Scientist: An exposed sheet mixes greasy side chains with charged ones, and a binder must cover the first without stranding the second away from water. Our site is such a surface, on the ATP synthase epsilon chain of Leptospira interrogans serogroup Icterohaemorrhagiae serovar copenhageni.

The target is: MSANKLKVSVISPEKILYKGEVDSLIVPGSEGFFGILPNHAPLVATLGIGILEIRKGEKLKVLSVEGGFVEIKDNSISILTDHGALKEDIDLEVEKKNLAEAEKLPPSDSKNLFLQKTKTRILVASR

The starting nanobody, numbered sequentially like the target, is: EVQLVESGGGLVQPGGSLTLSCAASGSTSSINIMAWYRQAPGKKRELVAGIGSDGRIVYMDSVKGRFTISRDNAKNSVYLQMNSLRAEDTAVYYCAAIRISEDPGASQIIYWGQGTLVTVSS

This is the structural model for those sequences.
Amino acid sequence: MSANKLKVSVISPEKILYKGEVDSLIVPGSEGFFGILPNHAPLVATLGIGILEIRKGEKLKVLSVEGGFVEIKDNSISILTDHGALKEDIDLEVEKKNLAEAEKLPPSDSKNLFLQKTKTRILVASR
Amino acid sequence: EVQLVESGGGLVQPGGSLTLSCAASGSTSSINIMAWYRQAPGKKRELVAGIGSDGRIVYMDSVKGRFTISRDNAKNSVYLQMNSLRAEDTAVYYCAAIRISEDPGASQIIYWGQGTLVTVSS
Repeated sequence: MSANKLKVSVISPEKILYKGEVDSLIVPGSEGFFGILPNHAPLVATLGIGILEIRKGEKLKVLSVEGGFVEIKDNSISILTDHGALKEDIDLEVEKKNLAEAEKLPPSDSKNLFLQKTKTRILVASR
Repeated sequence: EVQLVESGGGLVQPGGSLTLSCAASGSTSSINIMAWYRQAPGKKRELVAGIGSDGRIVYMDSVKGRFTISRDNAKNSVYLQMNSLRAEDTAVYYCAAIRISEDPGASQIIYWGQGTLVTVSS
């Protein structure tokens, strides 16, 4: 019988960030992280800001995602993100500089959002 | 091939309302996801609202309660009702249609319209 796999596409408006058959995902939903295994119930949910984890065998791949939505249907996972980045897409030194400069700003909701996004990208690039 | 034509943008005062429309034509039977994105000057394009292949609807937090997405399958059209508009909603709004292939080797294709400008200004 066929292996129990997920068919995953991770898409931003600019490009396809990932496409493949994988064993599991951990998705940063807007209400919290959740896991996806084969035969997950159908779901449409918004994405928050966080690390998308993709597991294929013993390999773990991580991406940053910053908003968007996920659709789960028939072991098909479509992740449409506003902005996402692979490690190679991230200039770690630029992100560290942006983080340091932003931390000097007065508290605000927009500052907090920017810090969350920047910290997420730094974590992806550091792994 | 799919063509998307947006309409309904314009200049509106804060607190005002607009309805955006997007008509799809061409090979539309393969389109399962439709969405509205927006791009403010100097910013990256972001999702506003989407309708998944099973008809479920999602909104970004910043527009929940103010915007309503709807779809008319007979007209191959998607709409965005925007109420209680704010200056930060100023952007070019893009209709998107996403073909999802059930073939694991096939590429997904995103079709974009040309965009319609919404300006919210006092």

Colleague: All the structures and binding outcomes we discuss are computed, and none is measured. Substitutions are always in the binder, and each step is compared with the current lead.

Scientist: With V58A, G105S and Q108I, is predicted binding tightened or loosened?

Colleague: Seemingly neither, so the starting design stays. In CDR3, Ile108 extends glutamine's contact with target Ile11 to Ser9, Ile16 and Lys19, which Ser105 also grazes. In CDR2, Ala58 keeps target Ala45 but loses Val44, Thr46 and Phe69. Gains and losses may cancel.

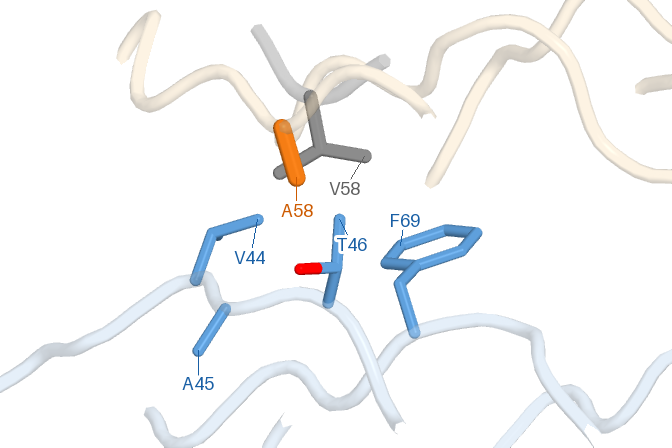
V58A, old side chain gray and new orange, with target Val44, Ala45, Thr46 and Phe69 in blue. The close-ups each come from a single predicted structure, whose polar contacts are dashed; the text goes by what most predictions agree on, which may be fewer bonds.

Scientist: Is the V58W, I110F variant predicted to bind more strongly?

Colleague: No, more weakly, with no reliable placement. Binder Val58 originally lies against target Val44 and Phe69, and binder Ile110 against target Ile11. Either new ring might crowd its site.

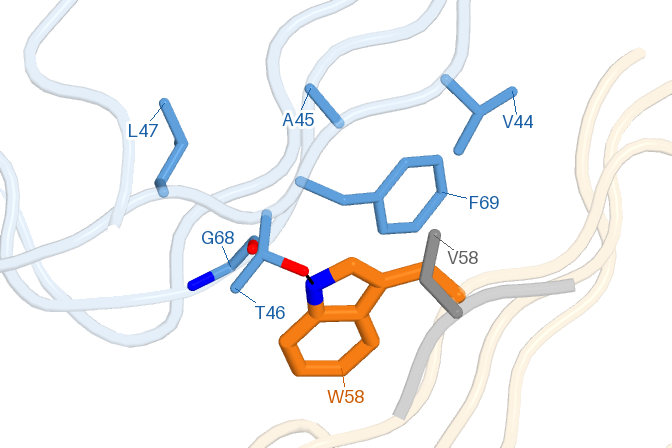
V58W beside target Val44, Thr46 and Phe69.

Scientist: Would P104G, A106G and Q108V give a firmer hold?

Colleague: No, a weaker one is predicted. Binder Pro104 and Ala106 originally brush target Lys19, and Gln108 meets target Ile11. The new contacts are uncertain, though the glycines may make CDR3 too flexible.

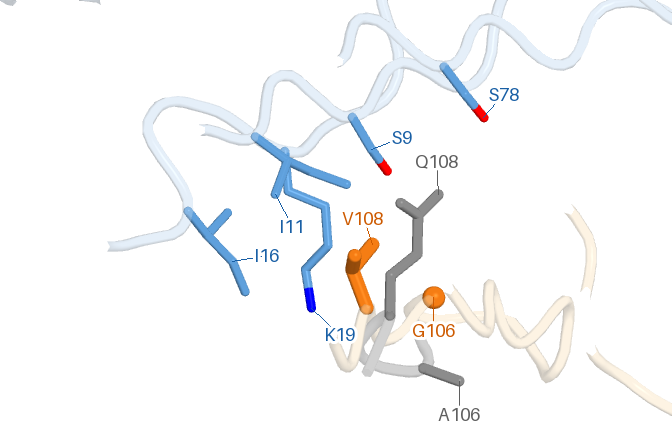
Q108V and A106G near target Ile11, Ile16 and Lys19.

Scientist: Describe the change in predicted affinity from I33K, D54I and Y59S.

Colleague: It falls, and the binder's position becomes doubtful. In the lead, Ile33 in CDR1 rests on target Phe69, Asp54 sits near target Glu71, and Tyr59 skims target Thr46. Putting lysine's charge in a nonpolar contact could be costly, but that substitution isn't isolated.

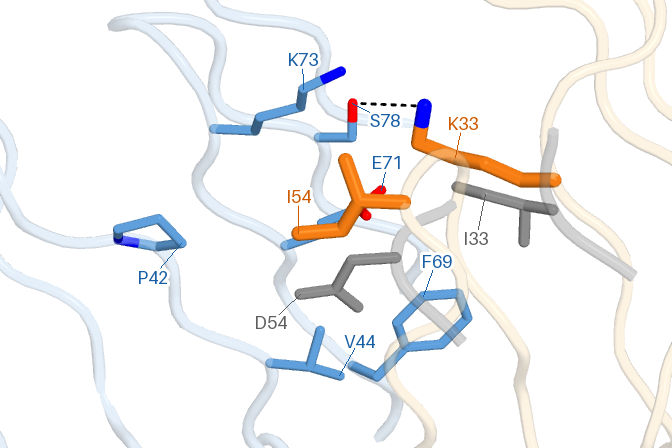
I33K and D54I near target Phe69, Glu71 and Lys73.

Scientist: Do V58A, D103S and P104S tighten or loosen modelled binding?

Colleague: Neither, apparently. Binder Ala58 keeps target Val44 and Ala45 but gives up Thr46 and Phe69, and neither serine makes a lasting contact. Binder Asp54 no longer approaches the like charge of target Glu71, which may compensate.

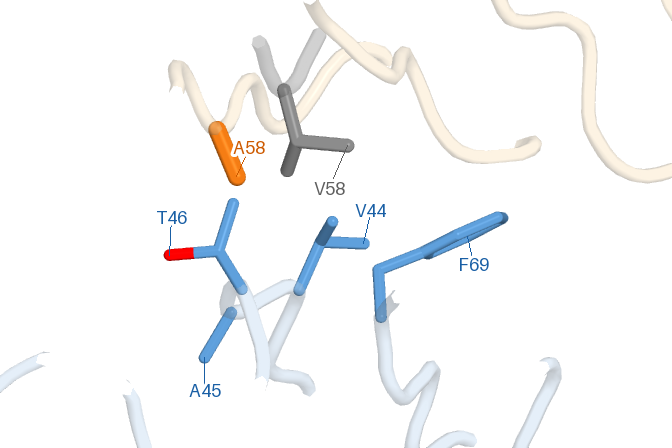
V58A with target Val44, Ala45, Thr46 and Phe69.

Scientist: Is stronger binding predicted with R99V, Q108I and I109A?

Colleague: No, it appears comparable. Binder positions 99 and 109 stay off the target before and after. Ile108 adds target Ser9 and Lys19 to its Ile11 contact, without evident benefit here.

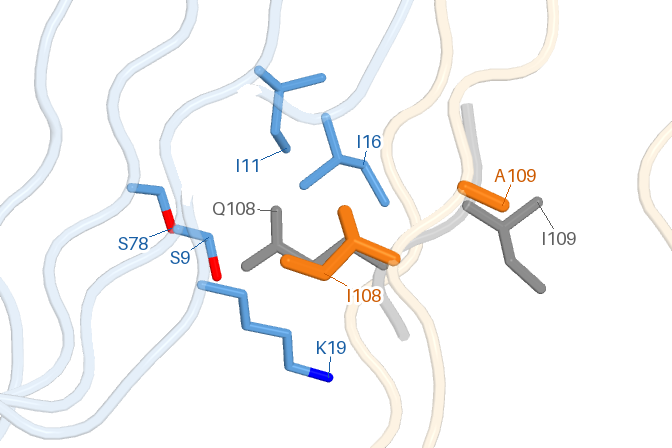
Q108I and I109A near target Ser9, Ile11 and Lys19.

Scientist: Would Q108F alone hold the target more firmly?

Colleague: No, less firmly in the prediction, and no trustworthy arrangement emerges. A rigid ring may not fit where the binder's glutamine meets target Ile11.

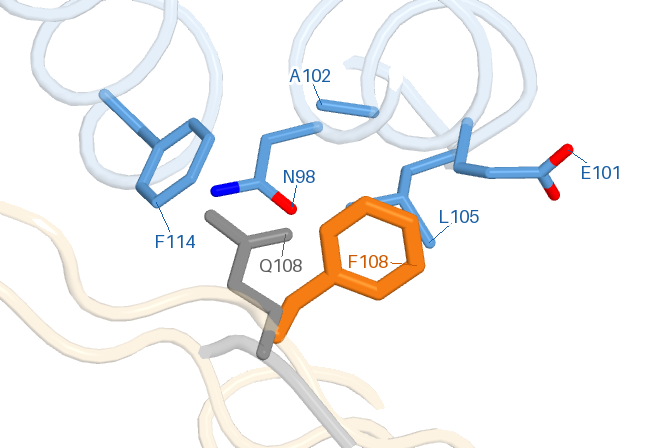
Q108F, with the old binder laid onto the new pose, near target Asn98, Glu101 and Phe114.

Scientist: What happens to predicted affinity with S29F, D54T and V58A?

Colleague: It holds steady. Binder position 29 remains out of contact. Thr54 removes a negative charge near target Glu71 and leans on target Lys73, but Ala58 loses target Val44 and binder Ile110 leaves target Ile11, perhaps an even trade.

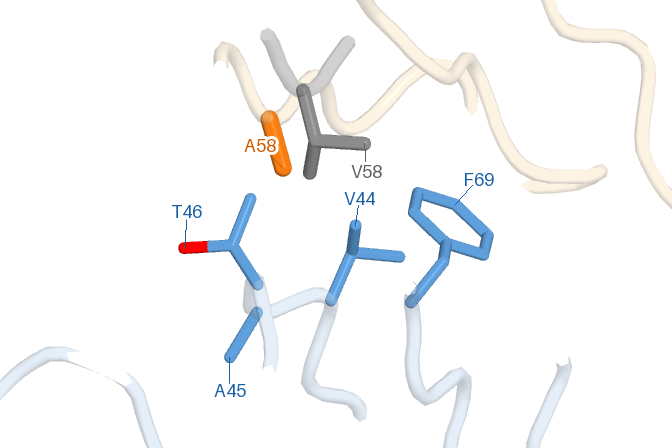
V58A against target Val44, Ala45, Thr46 and Phe69.

Scientist: With G52F, G105S and S107P, is predicted binding tightened or loosened?

Colleague: Greatly tightened, by the look of it, and this becomes the current lead. Binder Gly52 hardly reaches target Glu71, whereas Phe52 covers Val44, Phe69 and Glu71. Binder Arg56 also gains a salt bridge to that glutamate. Positions 105 and 107 make no stable contact, so burying nonpolar surface under the ring is the likeliest explanation, although proline could help by stiffening CDR3.

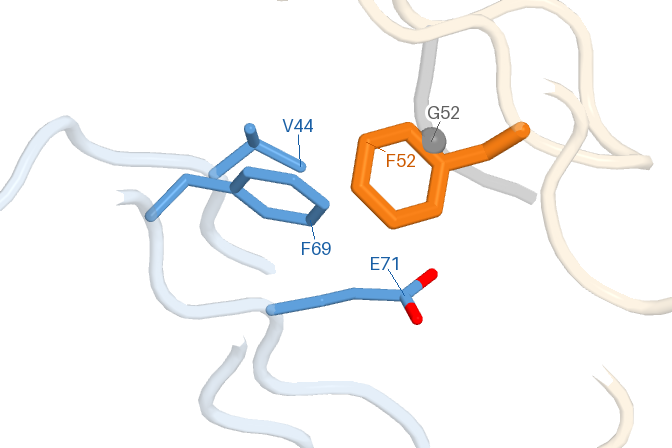
G52F beside target Val44, Phe69 and Glu71.

Scientist: Is Q108I on this lead predicted to bind more strongly?

Colleague: Yes, far more strongly, and it is carried forward. Here binder Gln108 hydrogen-bonds to target Ser9 and rests on Lys19. Isoleucine trades that bond for packing across Ser9, Ile11, Ile16 and Lys19, plausibly suiting the target's isoleucines and lysine's hydrocarbon stem. Binder Met60 also settles onto target Gly68 and Phe69. The earlier variants containing Q108I show no gain, so its value seems to depend on the surrounding sequence.

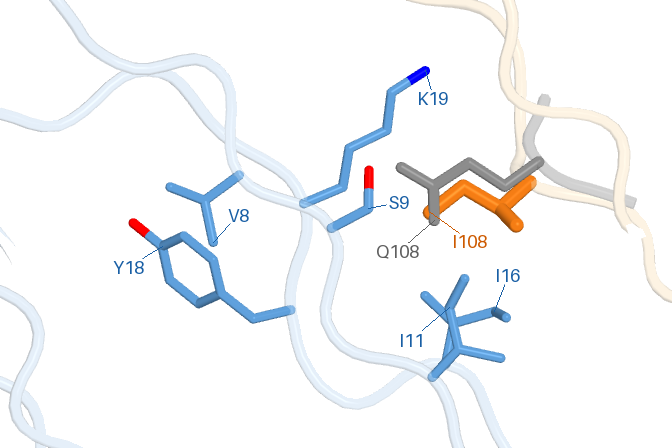
Q108I among target Ser9, Ile11, Ile16 and Lys19.

Scientist: Would E102S make the grip firmer?

Colleague: No, it is expected to be about as firm, and the lead stays. Binder Glu102 forms a salt bridge with target Lys7, while serine has no regular partner. Exposed ion pairs often contribute little, because water solvates the separate charges well.

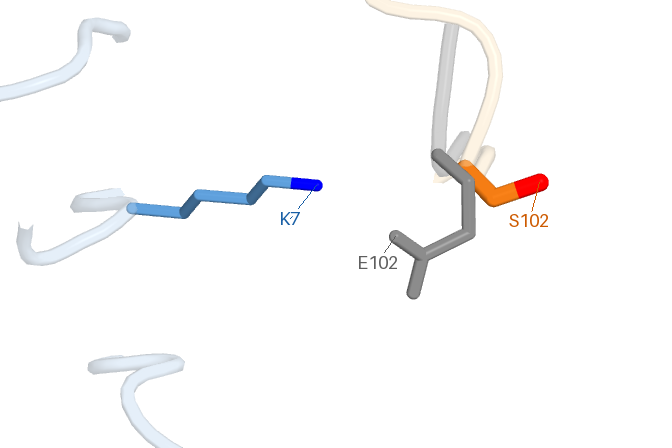
E102S near target Lys7.

Scientist: How does predicted affinity respond to V58A, D103S and I108V?

Colleague: It stays level. Binder Val108 loses target Ser9 but retains Ile11, Ile16 and Lys19, while Ala58 loses target Val44 but retains Phe69. Ser103 preserves aspartate's backbone hydrogen bond to target Lys19. The smaller side chains apparently cover enough.

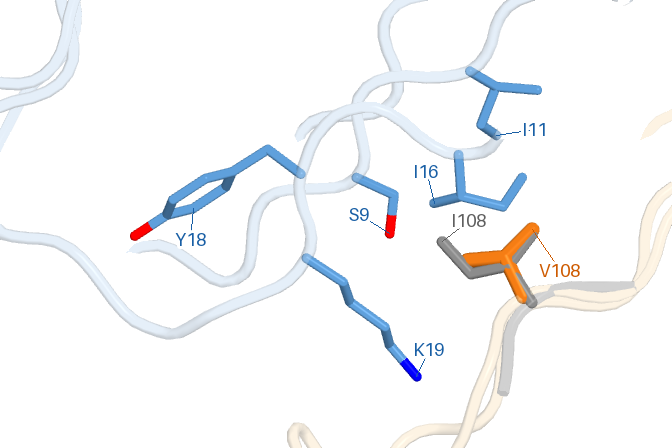
I108V with target Ser9, Ile11, Ile16 and Lys19.

Scientist: Do V58L and S101F tighten or loosen computed binding?

Colleague: They appear to loosen it. Binder Leu58 adds target Ala45 and Thr46, and Phe101 turns a glancing contact with target Lys19 into a backbone hydrogen bond. But binder Leu47, Met60 and Ile100 lose target Gly68, Phe69 and Ile11, respectively. Extra bulk may displace neighbouring packing.

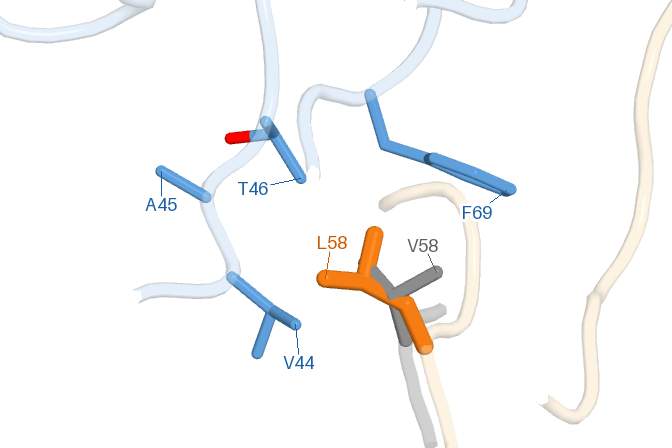
V58L beside target Val44, Ala45, Thr46 and Phe69.

Scientist: Is the I33A variant predicted to bind more strongly?

Colleague: No, far more weakly. In this lead Ile33 sits against target Leu80, which alanine fails to reach. Binder Met60 also loses target Gly68 and Phe69, and Ile100 loses target Ile11, suggesting that Ile33 helps seat the wider interface.

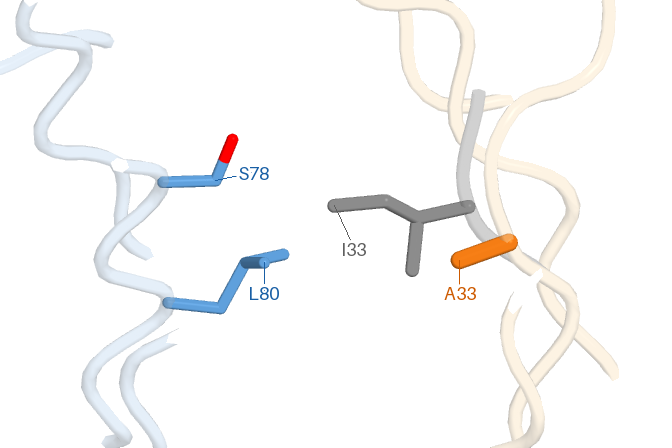
I33A near target Ser78 and Leu80.

Scientist: Would the binder hold on more firmly with F52Y and V58F?

Colleague: No, less firmly, as modelled. Binder Tyr52 keeps target Glu71 but loses Val44 and Phe69. Phe58 exchanges target Val44 for Leu80, while binder Ile33 loses that leucine and binder Leu47 leaves target Gly68 and Phe69. The hydroxyl, the added bulk or both could be responsible.

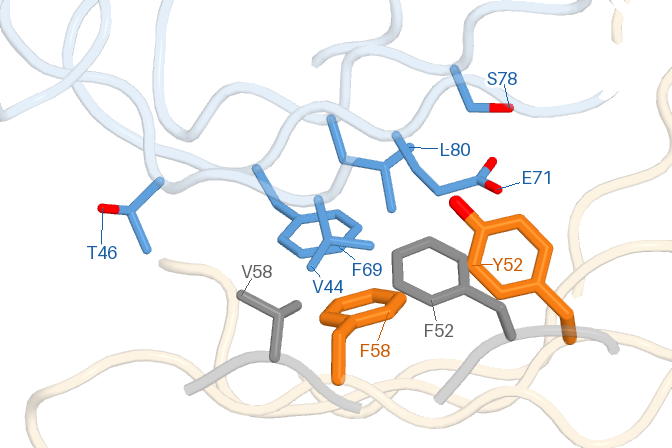
F52Y and V58F with target Val44, Phe69, Glu71 and Leu80.

Scientist: Describe the effect of F52L, D54N and I110D on predicted affinity.

Colleague: It falls sharply, and the binder moves to a different pose. Leu52 and Asn54 leave the area around target Glu71 for target Asn98. Binder Ile110 normally covers target Ile11 and Ile16, whereas Asp110 only grazes target Pro106. A charge facing that greasy patch is a plausible cause, though not separated from the other substitutions.

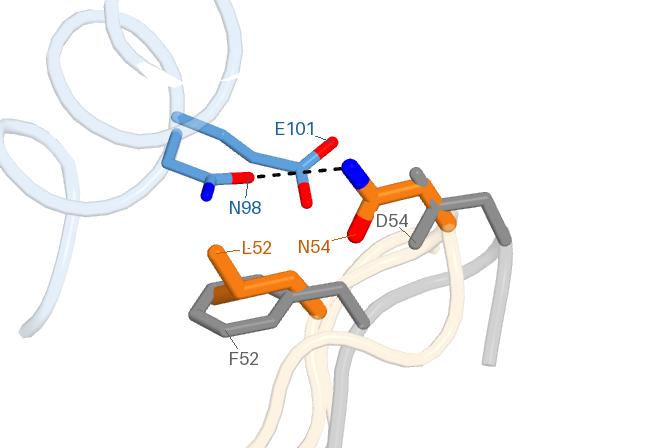
F52L and D54N, with the old binder laid onto the new pose, near target Asn98 and Glu101.

Scientist: With D54S and A106G, is predicted binding tightened or loosened?

Colleague: Slightly tightened, it seems, and both join the current lead. Binder Asp54 pairs with target Lys73 but sits near the negative Glu71. Serine gives up the salt bridge, still touches Lys73 and hydrogen-bonds to Glu71, perhaps relieving repulsion. Gly106 keeps alanine's backbone bond to target Lys19, and binder Ile98 gains target Ile11 and Leu80. Either substitution could contribute.

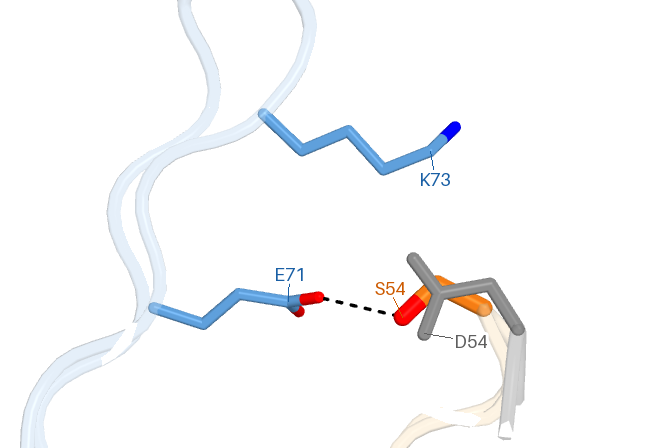
D54S beside target Glu71 and Lys73.

Scientist: Is the F52L, I100A, P104L variant predicted to bind more strongly?

Colleague: No, it looks comparable and isn't kept. Binder Leu52 retains target Glu71 and swaps Phe69 for Val44. Ala100 largely withdraws from target Ser9 and Ile11. Leu104 keeps proline's packing against target Lys7 and Gly20, and its backbone bond to Lys19. Leucine at 52 thus seems tolerable in this company.

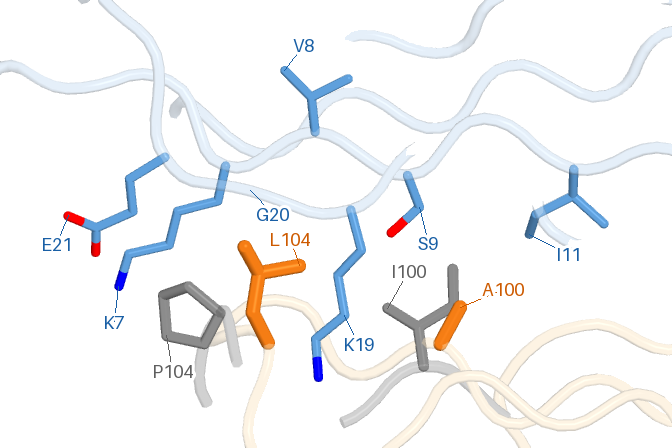
P104L and I100A near target Lys7, Ser9, Ile11 and Lys19.

Scientist: Which design ranks best overall?

Colleague: The one carrying G52F, D54S, G105S, A106G, S107P and Q108I. It is predicted to bind far better than the start, with a confidently modelled interface.

Its sequence is: EVQLVESGGGLVQPGGSLTLSCAASGSTSSINIMAWYRQAPGKKRELVAGIFSSGRIVYMDSVKGRFTISRDNAKNSVYLQMNSLRAEDTAVYYCAAIRISEDPSGPIIIYWGQGTLVTVSS

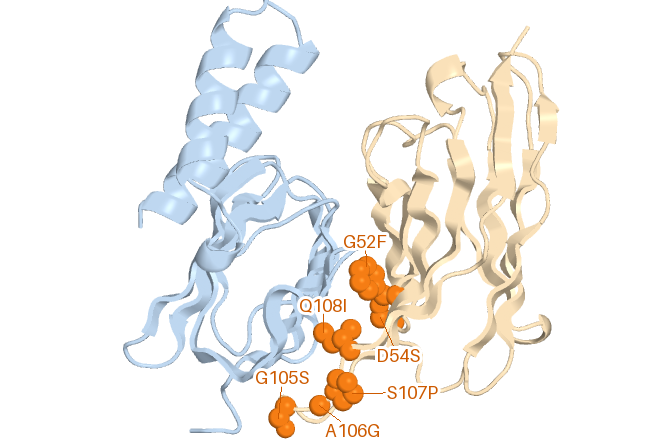
The whole final complex, target pale blue and binder pale orange, with side chains that differ from the start as orange spheres.

Scientist: What does this target want from a binder?

Colleague: The predictions favor well-fitted nonpolar side chains over two patches. Around target Val44, Phe69 and Leu80, that means binder Ile33, a substantial hydrophobic residue such as Phe52, and valine or alanine at 58, alongside framework Leu47 and Met60. Over target Ile11 and Ile16, it means branched aliphatic residues at binder 108 and 110.

At the polar margins, the best design offers target Glu71 a neutral Ser54 and a positive Arg56. CDR3 makes backbone hydrogen bonds with target Lys19, while its salt bridge to target Lys7 seems dispensable.

The predictions disfavor alanine at binder 33 and phenylalanine at 108. Less certainly, because these come with other substitutions, they argue against enlarging 58, putting tyrosine at 52, or placing a charge at 33 or 110.